Q: The target is a lipopolysaccharide biosynthesis glycosyltransferase from Bacilli: MNADIAGLYQTELGNNLVAACHDQSVHYIEPLQTYIRDCLGIDPDKYVNSGVLVMNCLAMRDEGFVDKFLQLLSTYQFNSIAPDQDYLNEICSGRIKLLDPRWDAMPNDFDPEMTGPYLIHYNLSYKPWHFEEVKYGSYFWQVAKETPFYKDLQKQLAAFSDQDRKEELAKMQSMVDMVCKNLHDPQNWFHVKREIKVTL

The starting nanobody, numbered sequentially like the target, is: EVQLVESGGGLVQAGGSLGLSCSASGLEIRFATHGWYRQAPGKQREFVARISLFGGIEYADTVKGRFTISRDNAKNTVYLQMNSLKPEDTAVYYCSSKIPGEKPYWGQGTLVTVSS

Folding the sequences together gives this model.
């Protein structure tokens, strides 16, 4: 975290239920755009990452967010790639405020590095203790060297072999293959909500 | 040793097409993000296209709709199909590959000349 969280906490939501950053993985995981658009019925440019959220808890309670979430989980049970995140984007659709992307900077080898990230979200495979030369990795190590865990983290990095890295990336590619399989589900959420006039 | 070798450059008339290839050795392209960049004489190198290891694709605005990046993991080769070429596309084209945790690798480049 490279900024005072008070600025994030004080975000003005207005009529929005949540504020979050656009999910950057949509840019570099090819079938996710198609999945979000064609299987969820959501605009990929408005699809947000659930790792950093500002929530209007009162409005969400008053409007039955938890009940809607449980309805998706238990009653409709559509094939979801990222259940918590997909459900959030669906329930809060049209009422999500997009934050400055510096509040959820996610390292990857595709997008350009942004200047002055406020919060770095080391998700997926791009962890500084597994890969050297990770984007934004210097921010992690500057903090890590001041902790009692520094030597253990260095040992984890040194012990993570080229084979371990390939296996981690192969897991990510298998997840992409699952997205592609779900693109062909004839009973995806977009079709369900259009056919049965879902009210959330 | 990682090597990237571009091929397919040459002289072409405006409006024509060329296909560039980038053959990789010493790395498996399925584990890398690949890009094409170009540099005209006296200018800075500029981004043309990139493809992520997970299939995401991005183009520079100046080439959208005319150029197509692709890859063939079985042949360990990255491609750039260039259609509707213009004299301003004249440049040396470079292939680049980025494996997570490593510095980027670069090819030596292939010259594309588009005559008016």
């Amino acid at each position: 975290m490279n900024a005072d969280i008070a600025g994030l906490y004080q975000t003005e939501l207005g009529n929005n239920l949540v504020a979050a950053c656009h999910d950057q993985s949509v840019h570099y995981i090819e079938p996710l755009q198609t999945y979000i658009r064609d299987c969820l019925g959501i605009d990929p440019d408005k699809y947000v990452n659930s790792g950093v959220l500002v929530m209007n808890c009162l409005a969400m309670r008053d409007e039955g967010f938890v009940d809607k979430f449980l309805q998706l989980l238990s009653t409709y049970q559509f094939n979801s790639i990222a259940p918590d995140q997909d459900y959030l984007n669906e329930i809060c659709s049209g009422r999500i405020k997009l934050l400055d992307p510096r509040w959820d900077a996610m390292p990857n080898d595709f997008d350009p590095e942004m200047t002055g990230p406020y919060l770095i979200h080391y998700n997926l495979s791009y962890k500084p203790w597994h890969f050297e030369e990770v984007k934004y990795g210097s921010y992690f190590w500057q903090v890590a060297k001041e902790t009692p865990f520094y030597k253990d983290l260095q040992k984890q990095l040194a012990a993570f072999s080229d084979q371990d890295r390939k296996e981690e990336l192969a897991k990510m590619q298998s997840m992409v293959d699952m997205v592609c399989k779900n693109l062909h589900d004839p009973q995806n959420w977009f079709h369900v909500k259009r056919e049965i006039k879902v009210t959330l | 040793e990682v090597q990237l070798v571009e091929s397919g450059g040459g002289l072409v008339q405006a409006g024509g097409s060329l296909g560039l290839s980038c053959s990789a050795s010493g790395l498996e392209i399925r584990f890398a993000t690949h890009g094409w960049y170009r540099q005209a004489p006296g200018k800075q190198r500029e981004f043309v296209a990139r493809i992520s290891l997970f299939g995401g694709i991005e183009y520079a605005d100046t080439v959208k709709g005319r150029f197509t990046i692709s890859r063939d993991n079985a042949k360990n080769t990255v491609y750039l199909q260039m259609n509707s070429l213009k004299p301003e596309d004249t440049a040396v084209y470079y292939c680049s590959s980025k494996i997570p945790g490593e510095k980027p690798y670069w090819g030596q480049g292939t010259l594309v000349t588009v005559s008016s």

A: All structures and binding effects here are computed, not measured in a laboratory.

Q: True or false: the nanobody mutations Arg30→Ala/Phe54→Arg/Lys98→Tyr make it a weaker binder.

A: True, it is predicted to be far weaker, so the start remains the working design. There, the binder's Phe54 fills a largely nonpolar target patch including Tyr28, Ile29, Met172 and Val176. Its Arg30 backbone hydrogen-bonds to target Gln173, and its Lys98 forms a salt bridge with target Asp109. The candidate has no reliable pose. Burying arginine in that patch may be costly, but no mutation is isolated.

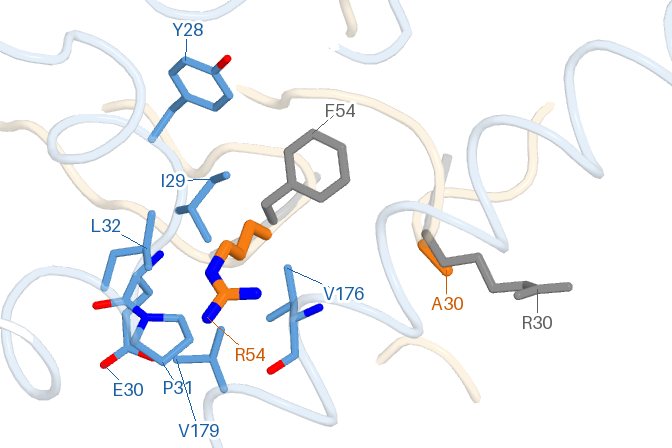
Phe54→Arg and Arg30→Ala overlaid on the earlier pose, with old side chains gray, new ones orange and target residues, including Ile29 and Val176, blue. Only one of the repeated predictions is pictured each time, with dashes for its possible hydrogen bonds; the text follows the consensus of the predictions, so the two can differ.

Q: Does Ile51→Val/Phe54→Thr/Gly56→Glu, all in CDR2, weaken the interaction?

A: Yes, predicted binding falls sharply, and the candidate is dropped. Beforehand, the binder's Ile51 only grazes target Phe110, while its Gly56 shares a backbone hydrogen bond with target Tyr28. The new contacts are uncertain, but threonine may underfill the nonpolar patch, or glutamate may crowd the loop.

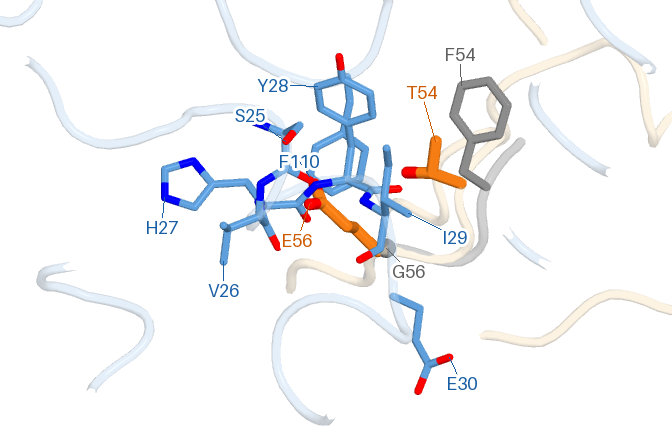
Phe54→Thr and Gly56→Glu on the earlier pose, near target Tyr28, Ile29 and Phe110.

Q: Is Phe31→Leu/Gly55→Leu/Pro100→Tyr beneficial, detrimental or neutral?

A: Strongly detrimental in the prediction, so none is kept. In the working design, Phe31 of CDR1 rests against target Lys166 and Leu169, and Gly55 of CDR2 skims target Tyr28 and Glu30. Pro100 of CDR3 nestles among target Asp109, Tyr126, Phe131 and Leu169. No dependable pose emerges, so excess bulk at binder position 55 or 100 is only a possibility.

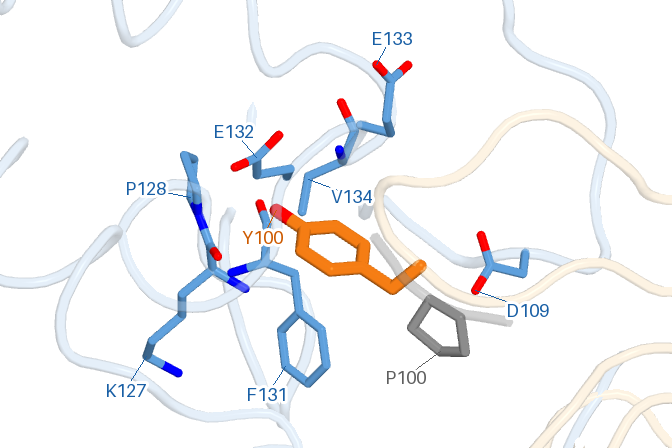
Pro100→Tyr on the earlier pose, near target Asp109 and Phe131.

Q: Does Ile57→Val bring stronger binding?

A: No, computed binding roughly matches the working design, which keeps isoleucine. Either side chain at this CDR2 position only brushes target Phe110, so one carbon probably matters little. Nearby, binder Arg50 gains a hydrogen bond to that residue's backbone, while binder Ser52 loses its packing against target Tyr28.

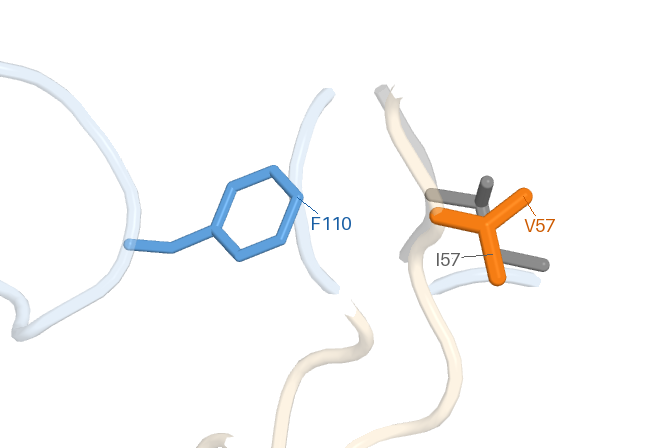
Ile57→Val beside target Phe110.

Q: True or false: Phe54→Leu makes the nanobody a weaker binder.

A: False, it is predicted to be stronger, and this becomes the working design. Leucine gives up the ring's contact with target Tyr126 but retains Tyr28, Ile29, Met172, Gln173 and Val176, along with a backbone hydrogen bond to target Glu30. A branched nonpolar side chain may fit more comfortably, although no new contact explains the gain.

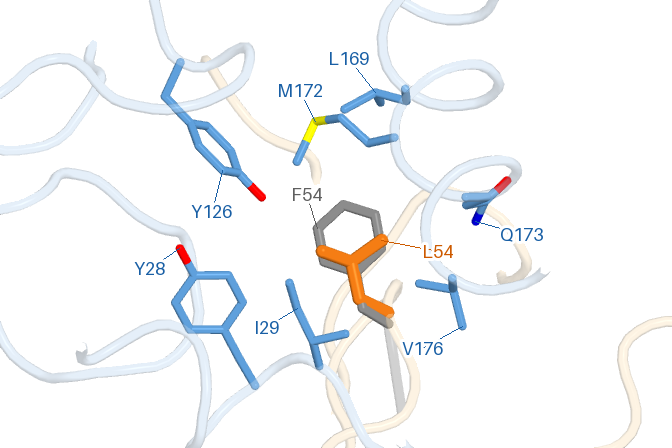
Phe54→Leu among target Ile29, Tyr126, Met172 and Val176.

Q: Does Gly101→Asp weaken the interaction?

A: Yes, the modelled interaction is far weaker, and the candidate is set aside. This CDR3 glycine lies lightly against target Phe131, Glu132 and Glu133. The mutant cannot be placed with confidence, but repulsion between aspartate and those glutamates may contribute.

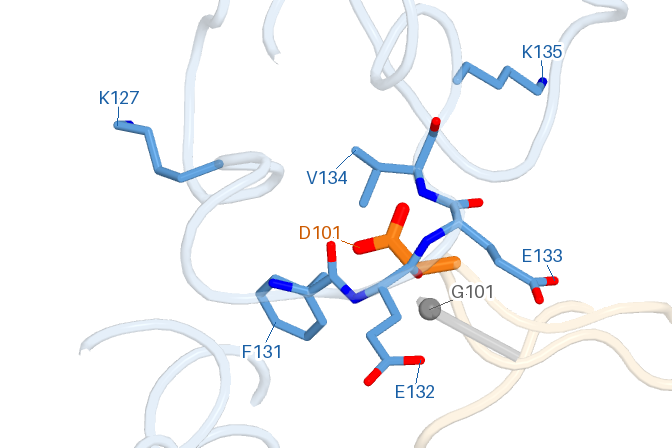
Gly101→Asp on the earlier pose, near target Phe131, Glu132 and Glu133.

Q: Which label fits Glu58→Gln/Gly101→Asp/Pro104→Glu: beneficial, detrimental or neutral?

A: Beneficial, by prediction, and all three join the working design. The binder's Asp101 now forms a salt bridge with target Arg165, packs against Phe131 and hydrogen-bonds to the target backbone at Glu132 and Glu133, despite the latter's like charge. Binder Lys98 also pairs with that Glu133. Binder Gln58 still leans on target Phe110 but no longer puts a negative charge near target Asp111, while binder position 104 makes no lasting contact before or after.

Since aspartate alone fares badly, one or both companions evidently change its context. Relief of repulsion at position 58 is plausible but unproven.

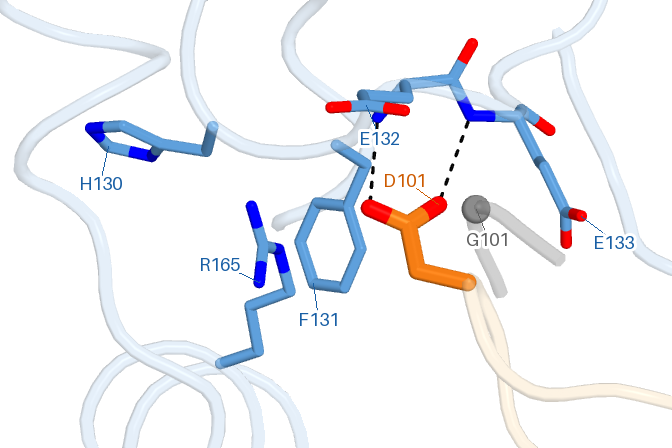
Gly101→Asp with target Phe131, Glu132, Glu133 and Arg165.

Q: Does Gly55→Lys give stronger binding than the working design?

A: No, predicted binding weakens greatly, so glycine stays. It has only a glancing contact with target Tyr28, and the lysine version yields no trustworthy pose. Together with the earlier leucine candidate, this suggests that CDR2 needs glycine's small size or backbone freedom here.

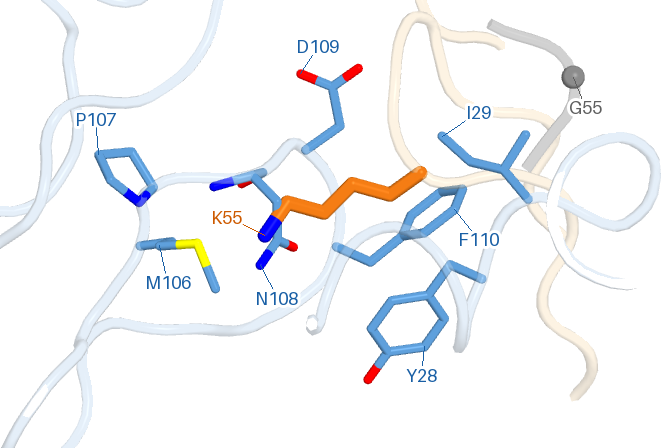
Gly55→Lys on the earlier pose, near target Tyr28, Asp109 and Phe110.

Q: True or false: Pro100→Phe makes the nanobody a weaker binder.

A: True, it is computed to be much weaker, and proline is retained. Proline sits against target Phe131 and Leu169, whereas phenylalanine's contacts are unresolved. Like tyrosine earlier, it adds bulk and removes a backbone constraint, either of which could disturb CDR3.

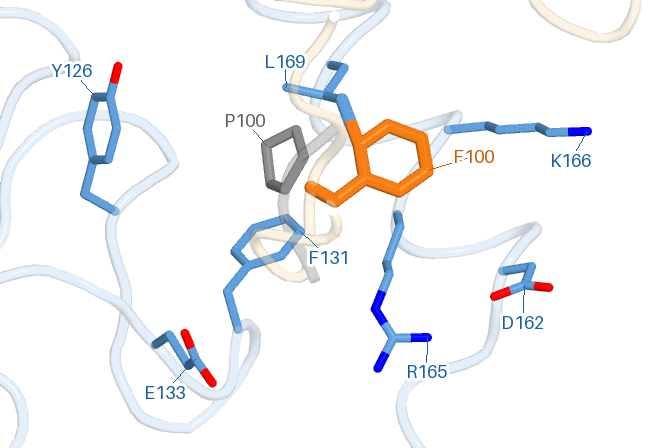
Pro100→Phe near target Tyr126, Phe131 and Leu169.

Q: Does Gly56→Ala weaken the interaction?

A: No, the predicted interaction is essentially unaffected, and the working design stands. Glycine here now only skirts target Tyr28, Ile29 and Phe110, while alanine packs against these and Asp109. There seems to be room for a methyl group, but extra contact need not bring a benefit.

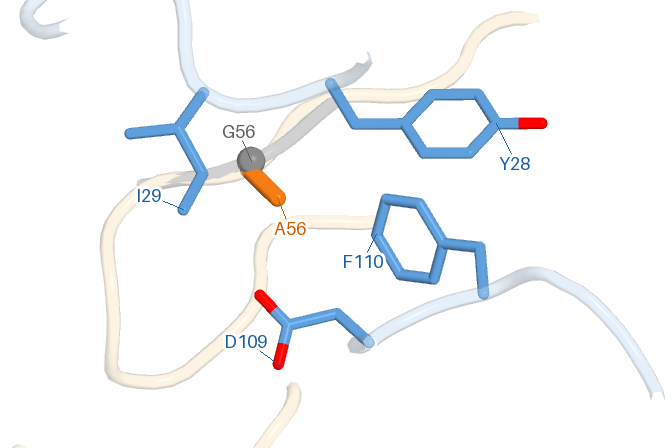
Gly56→Ala among target Tyr28, Ile29, Asp109 and Phe110.

Q: Choose one label for Phe31→Met: beneficial, detrimental or neutral.

A: Detrimental in the model, so phenylalanine stays. Methionine keeps target Leu169 but trades Lys166 for Ala170. Elsewhere, binder Arg30 loses a hydrogen bond to target Gln173, and binder Asp101 loses packing against target Glu133. A flat, rigid ring may seat the nanobody on this helix better than a flexible chain does.

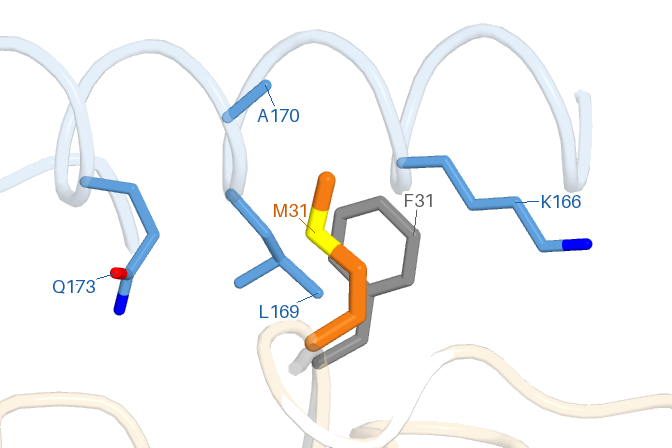
Phe31→Met beside target Lys166, Leu169 and Ala170.

Q: Does Thr33→Val/Gly56→Asp/Asp101→Lys bring stronger binding?

A: No, binding is expected to be far weaker, and the candidate is discarded. Without a credible pose, each mutation is suspect. Valine lacks the hydroxyl that lets binder Thr33 hydrogen-bond to target Asp109, the new aspartate adds charge near target Tyr28 and Phe110, and lysine reverses the charge that pairs with target Arg165.

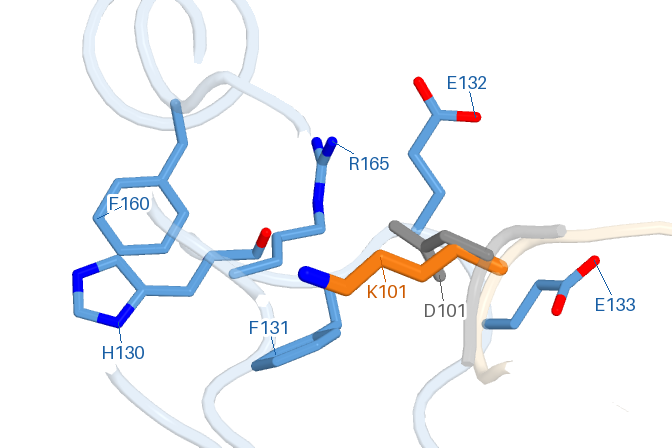
Asp101→Lys on the earlier pose, near target Glu133 and Arg165.

Q: True or false: Leu54→Phe makes the nanobody a weaker binder.

A: False; predicted binding barely shifts, and leucine remains. The ring keeps target Met172 and Gln173 and reaches Tyr126, but loses Ile29 and Val176. Leucine's earlier advantage therefore seems to depend on the surrounding sequence.

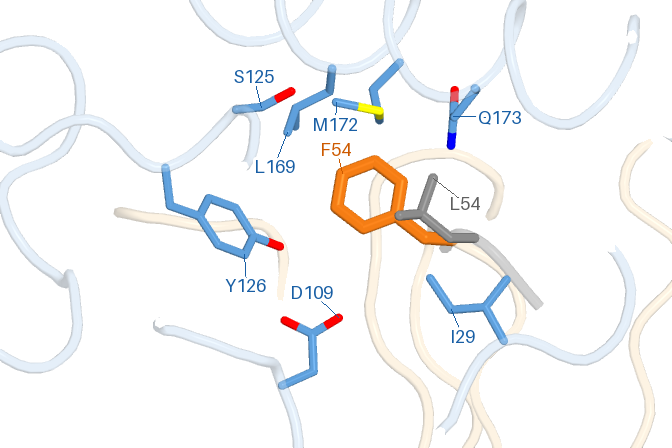
Leu54→Phe among target Ile29, Tyr126, Met172 and Gln173.

Q: Does Thr33→Asn weaken the interaction?

A: No, the modelled interaction tightens, and Asn33 enters the working design. Threonine at this CDR1 position hydrogen-bonds to target Asp109, whereas asparagine hardly reaches it. The contacts do not explain the improvement.

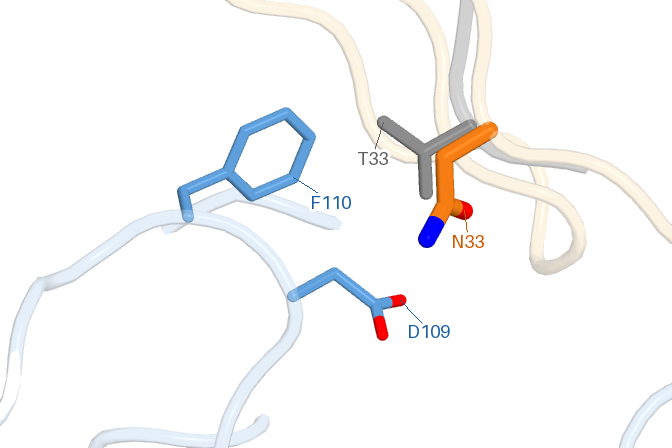
Thr33→Asn beside target Asp109 and Phe110.

Q: Is Phe31→Leu/Ile57→Thr/Gln58→Glu beneficial, detrimental or neutral?

A: Severely detrimental, as predicted, and none carries forward. The binder loses its ring against target Lys166 and Leu169, turns a lightly contacting isoleucine polar and regains a negative charge beside target Phe110. Renewed repulsion from target Asp111 would fit the result for Gly101→Asp alone, but the pose is uncertain and the effects are inseparable.

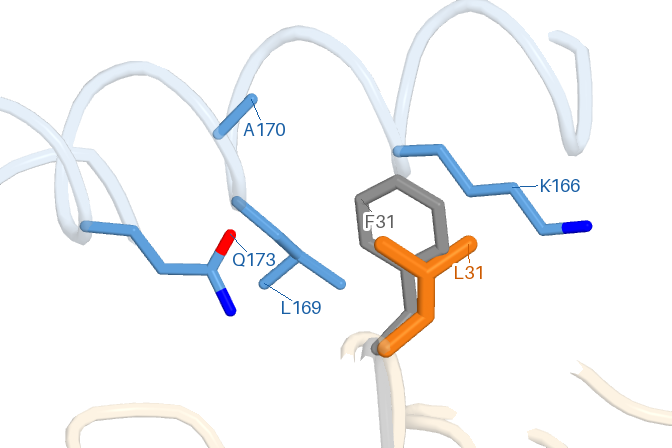
Phe31→Leu on the earlier pose, near target Lys166 and Leu169.

Q: Does Phe31→Leu/Leu53→Phe/Asp101→Gly bind more strongly than the working design?

A: No, computed binding weakens, so the working design is unchanged. Binder Leu31 preserves contact with target Lys166 and Leu169, and binder Phe53 adds target Met172. Glycine, however, forfeits the salt bridge to target Arg165 and the hydrogen bonds to Glu132 and Glu133. That loss is a likely cause, though it is not isolated.

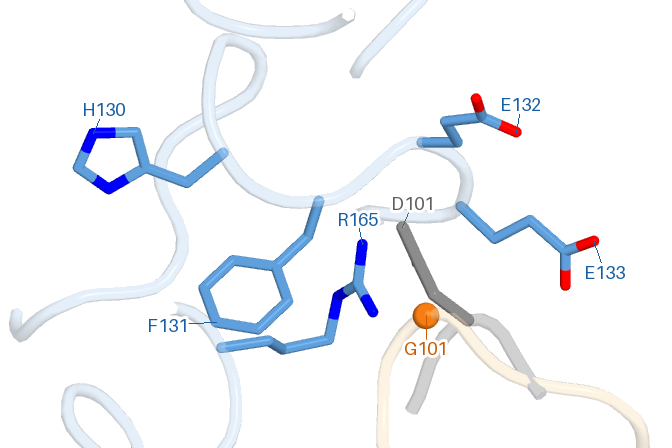
Asp101→Gly with target Phe131, Glu132, Glu133 and Arg165.

Q: True or false: Leu53→Phe alone makes the nanobody a weaker binder.

A: False; predicted binding hardly moves, and leucine is kept. Both residues at this CDR2 position lie against target Leu169 and Gln173, hydrogen-bonding to the latter through their backbone. The ring adds target Asp109 and Met172 without evident benefit. This suggests the preceding loss involves binder position 31, 101 or both.

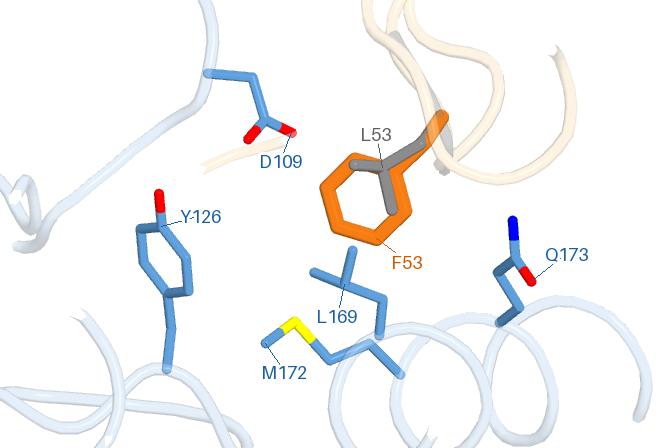
Leu53→Phe among target Asp109, Leu169, Met172 and Gln173.

Q: Which design is best overall?

A: The one carrying Thr33→Asn/Phe54→Leu/Glu58→Gln/Gly101→Asp/Pro104→Glu. It is predicted to bind far better than the start, with moderate confidence in its modelled interface.

Its sequence is: EVQLVESGGGLVQAGGSLGLSCSASGLEIRFANHGWYRQAPGKQREFVARISLLGGIQYADTVKGRFTISRDNAKNTVYLQMNSLKPEDTAVYYCSSKIPDEKEYWGQGTLVTVSS

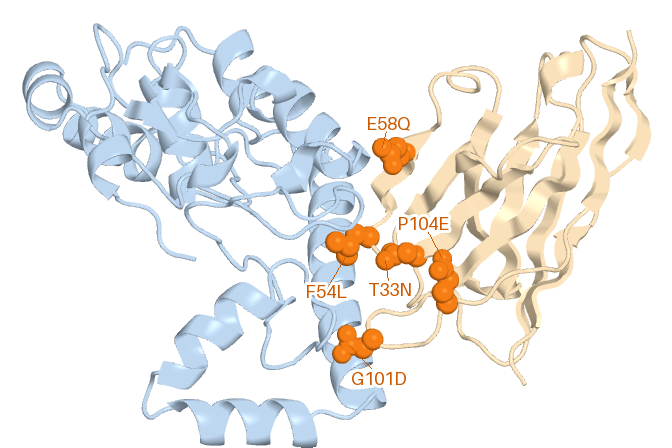
The whole complex, with the target pale blue, the nanobody pale orange and side chains that differ from the start as orange spheres.

Q: What does this target want from a binder?

A: The predictions favor nonpolar cover for the target helix around Leu169, Met172 and Val176. The binder supplies it with phenylalanine at 31, leucine or phenylalanine at 53 and 54, and compact proline at 100, which also meets target Phe131.

Around that core they favor complementary charges: binder Glu28, Lys98 and Asp101 pair with target Lys166, Glu133 and Arg165, respectively. The binder's Asp101 is favored only in designs that also carry Glu104 and neutral Gln58, and its Asn33 is preferred for reasons the contacts leave open.

They argue against methionine at binder position 31, lysine at 55 and an aromatic ring at 100. More tentatively, because the evidence comes from combined mutations, they disfavor polar or charged residues at 54, acids at 56 and 58, and giving up aspartate at 101 once its contacts have formed.